The starting design is an 84-residue minibinder set against a DUF4188 domain-containing protein from Brevibacterium.

Target sequence: MRSNDFSLAPPQARAESFFLGANRYRNPLSMLGQVRRWPKLAKALRRAPGYLWHRSYYEFPDRIGLLVAFATRDDLMRFARTPEHVEIMHWLVGAGDSSPARGGFIRLLDAEEWGYTNGEFRAEDRRLGMIETFTPTSEE

Starting binder sequence: MEDENTKNYLAVIVKGEEIIPIVVTVDKDEEFSDLDEFLDFAKEAYEDSTGGDFDELLSDGNYYIKVYSESAFADLEGYEEIFQ

Modelled complex:
Amino acid sequence: MRSNDFSLAPPQARAESFFLGANRYRNPLSMLGQVRRWPKLAKALRRAPGYLWHRSYYEFPDRIGLLVAFATRDDLMRFARTPEHVEIMHWLVGAGDSSPARGGFIRLLDAEEWGYTNGEFRAEDRRLGMIETFTPTSEE
Amino acid sequence: MEDENTKNYLAVIVKGEEIIPIVVTVDKDEEFSDLDEFLDFAKEAYEDSTGGDFDELLSDGNYYIKVYSESAFADLEGYEEIFQ
């Protein structure tokens, strides 16, 4: 059974906005430079208001990408303007032909109205060993 | 994939502590009439990228699934100058 009621969903399932992007790096030294800079950026990211989760990925031979979930688009945009993130952007732009990245892309994604949970069938009363909530409602 | 002729959707399945993002890249003119039509594409993308069984992933246990699409242009100061 499908329900549109996400009120009991964990925050990780209720993201409103995503950053999806990747850079293609000019050479292995540039990729090492990104790896060196990642811990500070990741620390700032995990502390950012509205951060929910992220996944980094590698595509052979020279592309490193990132997918980040935020609670709201405003939270995403606020992180994009932080000094830690701006510092990385300035490094990536670099000095023209010496820039670490040869190219890349950025996409922002926003939640569609689509989506469902297959129901949280739980007893209403814990004293009976049942799940506290049955999730039969779909309209909220 | 080619950015100029394609667009991206993201399906995110949360099952317990597992978070399973699925990037679905389609032609820019692709339109979906409902969620089930989109999920056919998500199934193919999931199975191609992971070798897993999408129907089995959704066959039992409690899970959440949400879908995301590329937004209209947002103010991305600095990003446009780096990428493309």

The binder's third strand runs along the target's Leu108 to Tyr116 stretch, joined to it by backbone hydrogen bonds. Its first two strands cover the target's Phe18, Trp53 and Leu67, its first helix rests on Trp114, and its third helix reaches Met89 and Ile106. All structures and binding outcomes here are computed, and none has been checked by experiment.

## Mutant 1

Q: What does L35F, in the binder's first helix, do to the starting design?

A: Predicted binding is essentially unchanged. Leu35 lies against the target's Trp114 and Tyr116, and phenylalanine keeps both while adding Gly115. Either hydrophobic side chain seems to suit this aromatic patch. The starting design stays as the current lead.

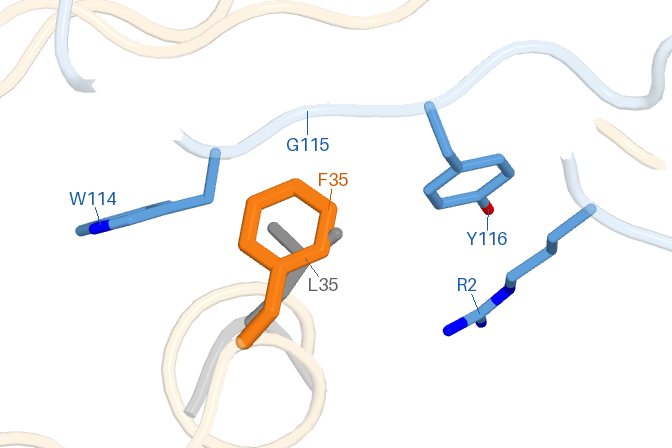
L35F beside the target's Trp114, Gly115 and Tyr116, with the old side chain gray, the new one orange and target residues blue. The close-ups each come from a single predicted structure, whose polar contacts are dashed; the discussion ignores those that don't recur across predictions.

## Mutant 2

Q: How does K66Y, in the third strand, fare?

A: Predicted affinity is far lower. Lys66 leans on the target's Phe6, but with tyrosine the binder has no reliable placement. A rigid ring may not fit where a flexible lysine does, though there are no trustworthy new contacts to confirm this.

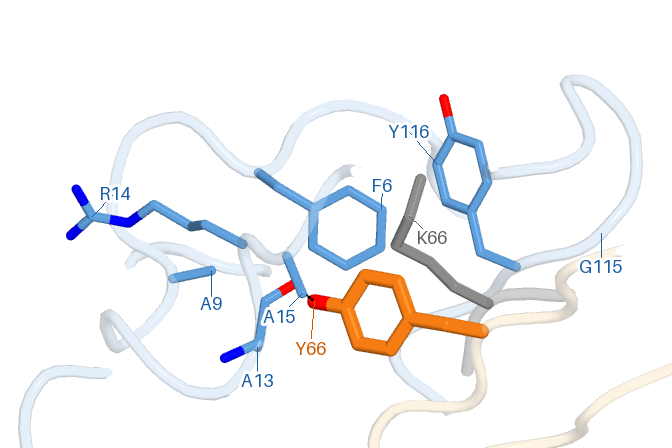
K66Y with the target's Phe6, Ala9, Ala13 and Tyr116.

## Mutant 3

Q: What happens when I19L, F38W and I65M are combined?

A: The mutant scores about level with the current lead and is not kept. The binder's Leu19 still meets the target's Gln12 and Trp53, and Met65 preserves the pairing with Tyr116. Trp38 lacks the contact that Phe38 makes with the target's Trp114. The binder also shifts, gaining a backbone link to Leu108 and shedding some hydrophobic contacts, so gains and losses may cancel.

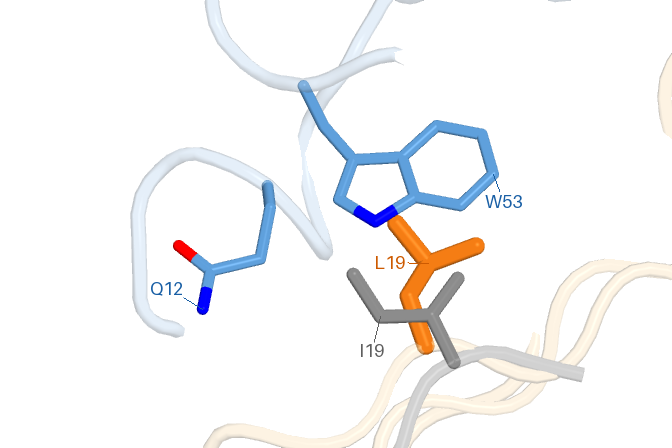
I19L next to the target's Gln12 and Trp53.

## Mutant 4

Q: Does L76K, in the third helix, alter the prediction?

A: It makes little difference to predicted binding. Leu76 touches the target's Met77 and Leu108, whereas lysine finds no lasting partner, and the binder's Tyr79 also leaves the target's His85. These contacts apparently contribute little in this arrangement.

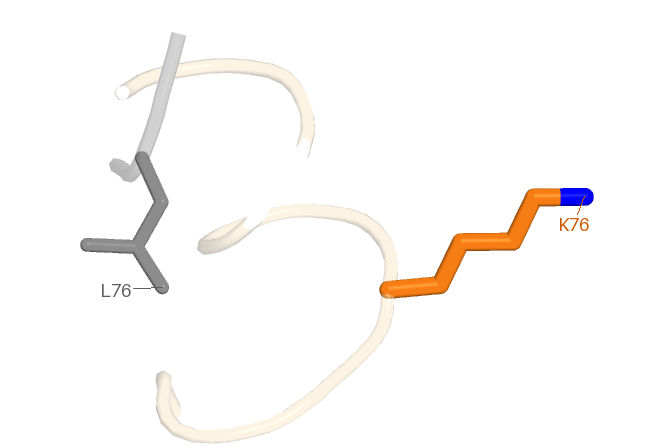
L76K, with the old binder laid onto the new pose and no target residue near enough to draw.

## Mutant 5

Q: What is the effect of Y68W, in the third strand?

A: It is expected to hurt badly. Tyr68 sits among the target's Ala15, Glu16, Phe18 and Leu109 to Ala111, hydrogen bonding to the Ala15 backbone. Tryptophan keeps most of this, exchanging Glu16 for Gln12 and Ala13. However, the binder's Val12 and Pro21 come off the target's Trp53, and Val14 comes off Ala13. The larger ring plausibly props the neighboring strands away from the surface.

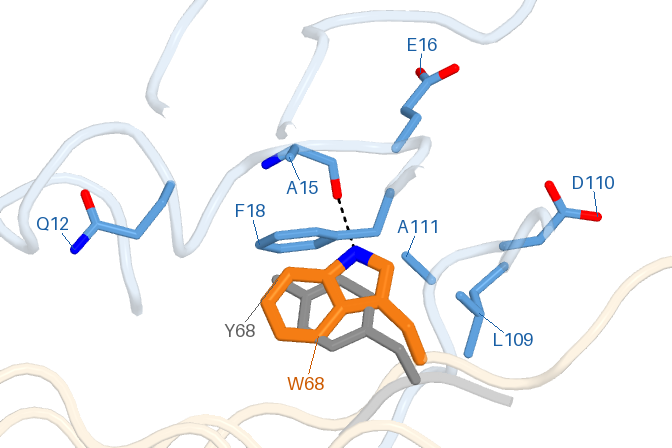
Y68W among the target's Gln12, Ala15, Glu16, Phe18 and Leu109 to Ala111.

## Mutant 6

Q: How do the strand substitutions Y9N, I19V and S71P do together?

A: This mutant scores far below the current lead. Position 9 only grazes the target with either residue, and Val19 retains the contacts of Ile19. Ser71 hydrogen bonds to the backbone of the target's Leu108, while proline, which has neither a backbone NH nor a hydroxyl, merely rests on Asp110. That broken pairing is the likeliest cause, although the substitution is not tested alone.

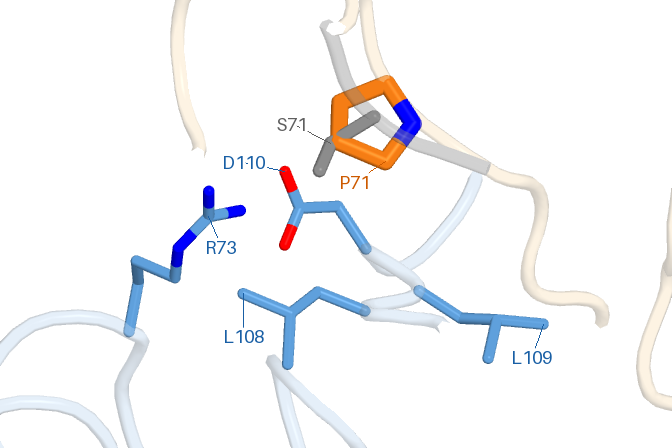
S71P near the target's Arg73, Leu108, Leu109 and Asp110.

## Mutant 7

Q: What follows from P21T, in the second strand?

A: Predicted binding is improved, and this mutant becomes the current lead. Pro21 lies on the target's Trp53 and Leu67. Threonine keeps Leu67 and hydrogen bonds to Arg55, which proline's side chain cannot do. Farther away, the binder's Ala72 pairs with the target's Leu108 and Phe73 reaches Phe105, while Tyr79 leaves His85. The gain may come from both the new polar contact and the longer strand pairing.

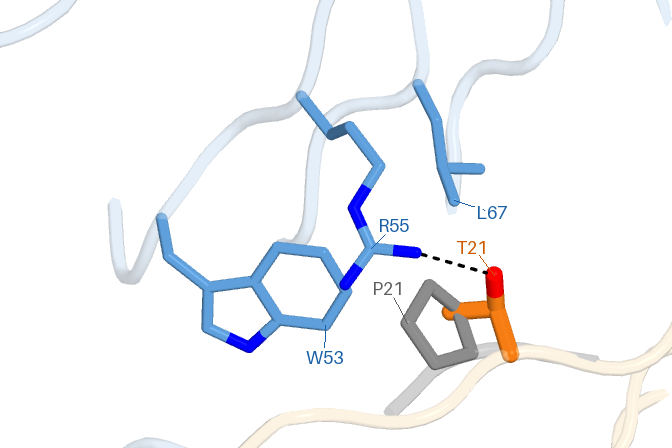
P21T with the target's Trp53, Arg55 and Leu67.

## Mutant 8

Q: With Thr21 in place, how does S71V in the third strand compare?

A: Predicted affinity is lower. In the current lead, Ser71 hydrogen bonds to the target's Arg73, Asp110 and Leu108 backbone. Valine holds the backbone pairing and packs against Leu108 to Asp110, but has no hydroxyl. The binder's Ala72 also loses Leu108, and Phe73 loses Phe105. Hydrophobic packing seems a poor replacement for these polar links.

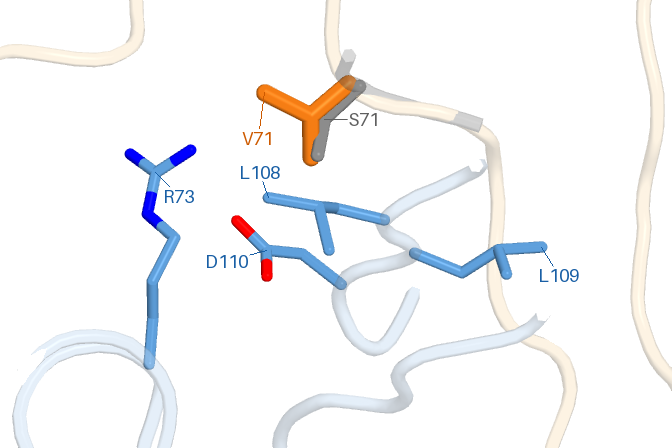
S71V beside the target's Arg73, Leu108, Leu109 and Asp110.

## Mutant 9

Q: What does S59Q, in the second helix, do?

A: Predicted binding stays about the same. Neither serine nor glutamine engages the target consistently, which probably explains the indifference. The current lead stands.

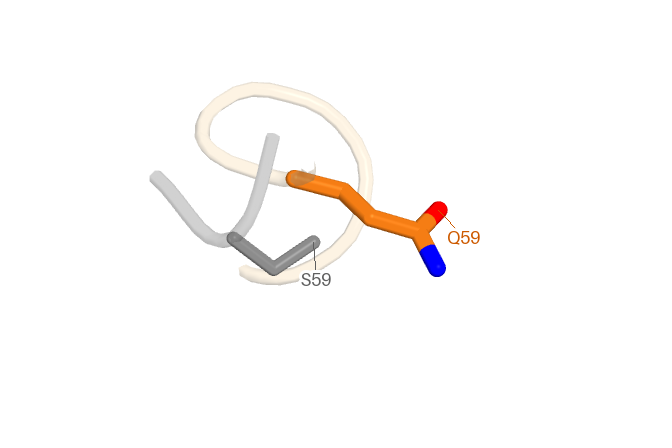
S59Q, with no target residue close enough to be shown.

## Mutant 10

Q: How does F73P, in the third strand, turn out?

A: Predicted binding is sharply reduced. Phe73 lies across the target's Phe105 and Arg107, and proline holds neither. The flanking backbone bonds also go, from the binder's Ala72 to Leu108 and from Ala74 to Ile106. Proline probably disrupts the strand as well as removing a useful ring.

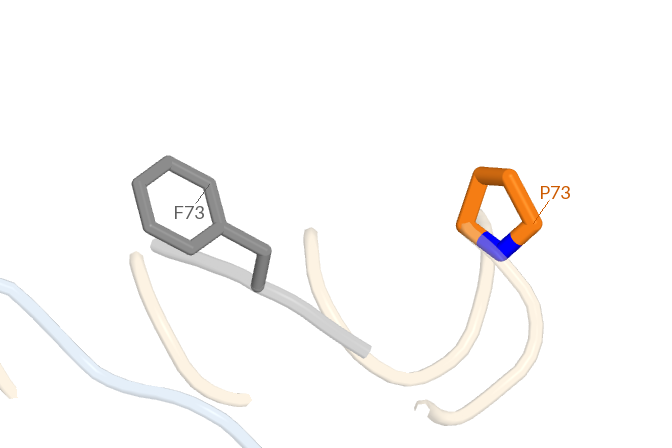
F73P, with the old binder overlaid on the new pose and no target residue within drawing range.

## Mutant 11

Q: What comes of combining V12R, E70D and Q84E, in the first strand, third strand and tail?

A: Predicted affinity is much lower, and no dependable binding arrangement emerges. In the current lead, Val12 touches the target's Phe18, Glu70 forms a salt bridge with Arg107, and Gln84 just brushes Arg81. A long, charged arginine in a hydrophobic spot is a reasonable suspect, but the shorter Asp70 may also matter, and the effects cannot be separated.

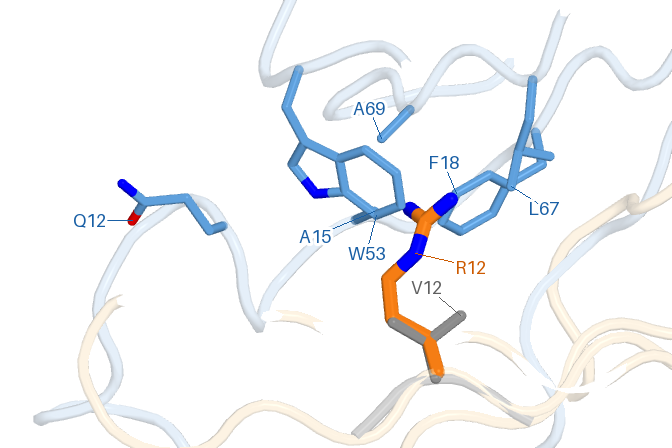
V12R, with the mutant laid onto the earlier pose, near the target's Phe18, Trp53 and Leu67.

## Mutant 12

Q: How do N8V in the first strand and I65L and E70Q in the third perform together?

A: The mutant scores above the current lead and replaces it. Asn8 hardly reaches the target's Arg107, whereas Val8 packs against it. Gln70 stays on that arginine, with a hydrogen bond in place of the salt bridge, and Leu65 meets Tyr116 just as isoleucine does. The binder's Glu2 also gains a salt bridge to the target's Arg63 and a contact with Phe105. A closer fit around Arg107 may be the reason, but no single substitution can be credited.

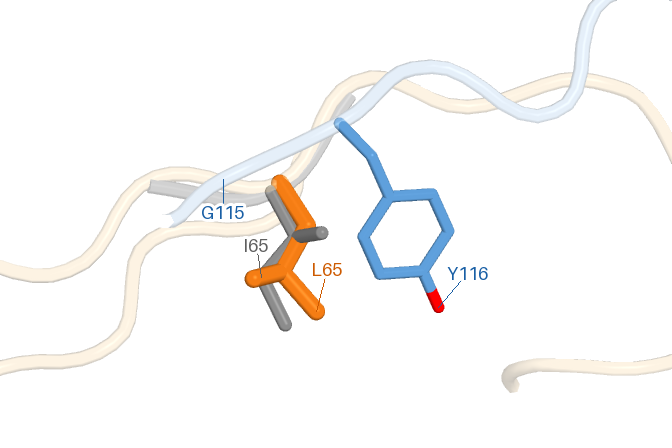
I65L against the target's Gly115 and Tyr116.

## Mutant 13

Q: On this background, what does E80I in the third helix change?

A: Predicted affinity barely moves, and the substitution is not kept. Glu80 hydrogen bonds to the target's His90 and touches Val93. Isoleucine gives up that bond but packs against Met89, His90 and Val93, apparently an even trade.

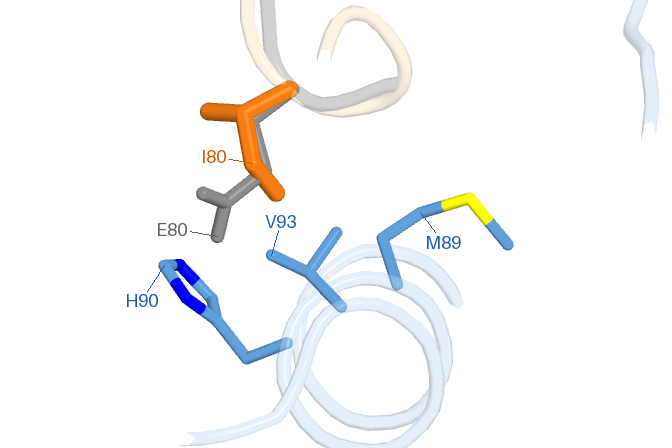
E80I with the target's Met89, His90 and Val93.

## Mutant 14

Q: What is the result of Y63F, in the loop before the third strand?

A: Predicted binding is effectively unchanged. Without the hydroxyl, the hydrogen bond to the target's Tyr116 disappears, but the ring still lies on Tyr116 and Asn118, and the backbone bonds to Thr117 and Asn118 persist. The hydroxyl therefore looks dispensable, though the current lead retains it.

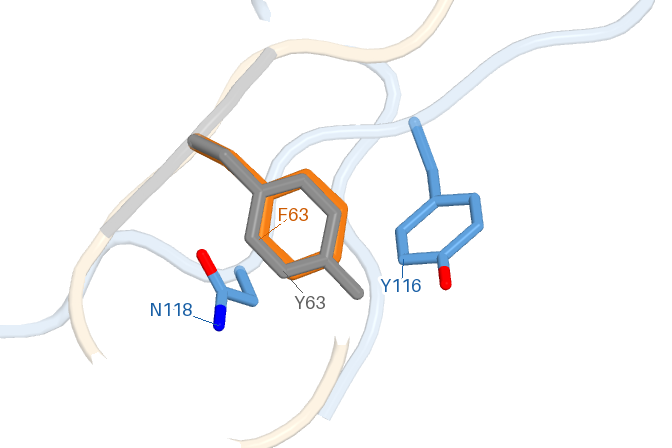
Y63F alongside the target's Tyr116 and Asn118.

## Mutant 15

Q: How do the helix substitutions F38Q, L76A and Y79D fare as a set?

A: They are expected to hurt severely. In the current lead, Tyr79 nestles among the target's Asn23, Met89 and Gly104 to Ile106, hydrogen bonding to Asn23 and to the Ala22 and Phe105 backbones. Leu76 now touches Leu92, Ala101 and Gly103 and pairs with the Gly104 backbone. Neither Asp79 nor Ala76 holds the target, Gln38 moves from Trp114 to Glu112, and the binder shifts. Losing the embedded tyrosine may cost most, but this mutant does not isolate it.

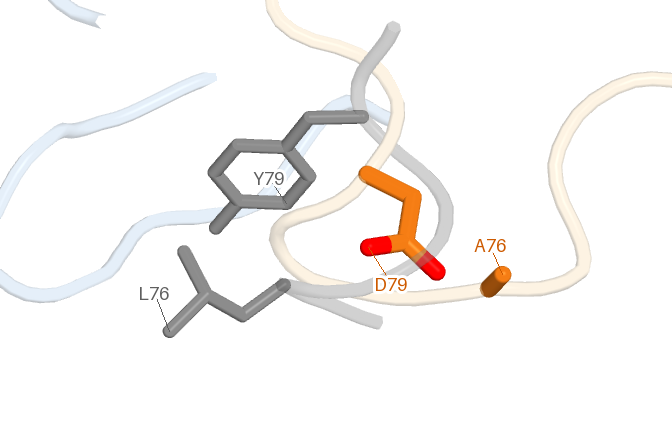
Y79D and L76A, with the old binder superposed on the new pose and no target residue near enough to show.

## Mutant 16

Q: What does L76K do when made in the current lead?

A: Once more, predicted binding is about the same. Lysine gives up the target's Leu92, Gly103 and Gly104, stays on Ala101, and hydrogen bonds to Ser99 and the Ala101 backbone. It also comes near the like-charged Arg26. The new polar contacts may offset the lost packing and the repulsion, and the substitution is not adopted.

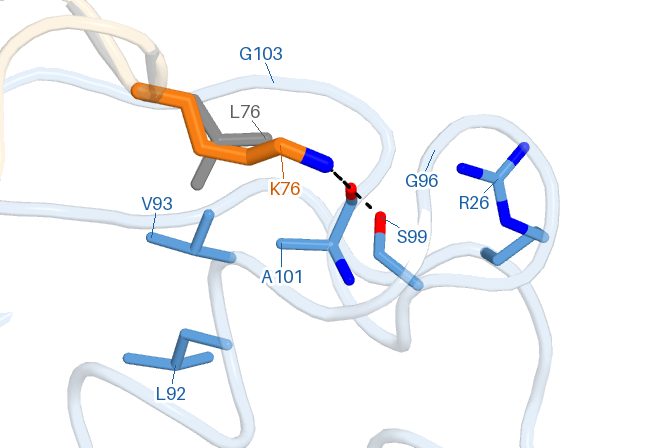
L76K near the target's Arg26, Leu92, Ser99, Ala101 and Gly103.

## What this target wants from a binder

The best design is mutant 12, which carries N8V, P21T, I65L and E70Q. It scores far above the start, and its interface is predicted with confidence.

Final binder sequence: MEDENTKVYLAVIVKGEEIITIVVTVDKDEEFSDLDEFLDFAKEAYEDSTGGDFDELLSDGNYYLKVYSQSAFADLEGYEEIFQ

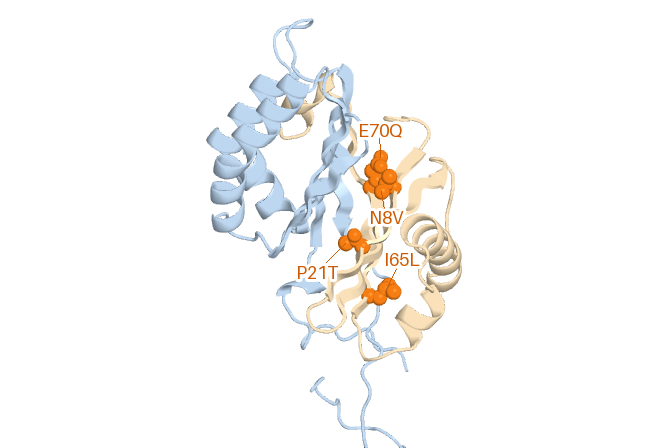
The whole final complex, with the target pale blue, the binder pale orange and side chains that differ from the start as orange spheres.

The predictions favor an unbroken binder strand, from about position 63 to 74, pairing with the target's backbone between Asn118 and Ile106. Along it, they prefer lysine to tyrosine at 66, tyrosine to tryptophan at 68, a small hydrogen-bonding serine at 71, and phenylalanine at 73 over the target's Phe105 and Arg107.

Beside that strand, they favor threonine at binder position 21 to reach the target's Arg55. Val8 and Gln70 on the target's Arg107 are favored as a set with Leu65, so a salt bridge from position 70 appears unnecessary. A compact hydrophobic residue at 12 and tyrosine at 79 look worth keeping, although that evidence comes from combined substitutions.

There is more freedom at binder positions 35 (leucine or phenylalanine), 63 (tyrosine or phenylalanine), 59, 76 and 80, where the single substitutions tried leave predicted binding much the same. The changes to avoid are proline within the pairing strand, larger rings at 66 and 68, loss of the hydroxyl at 71 and, less certainly, charged residues at 12 and 79.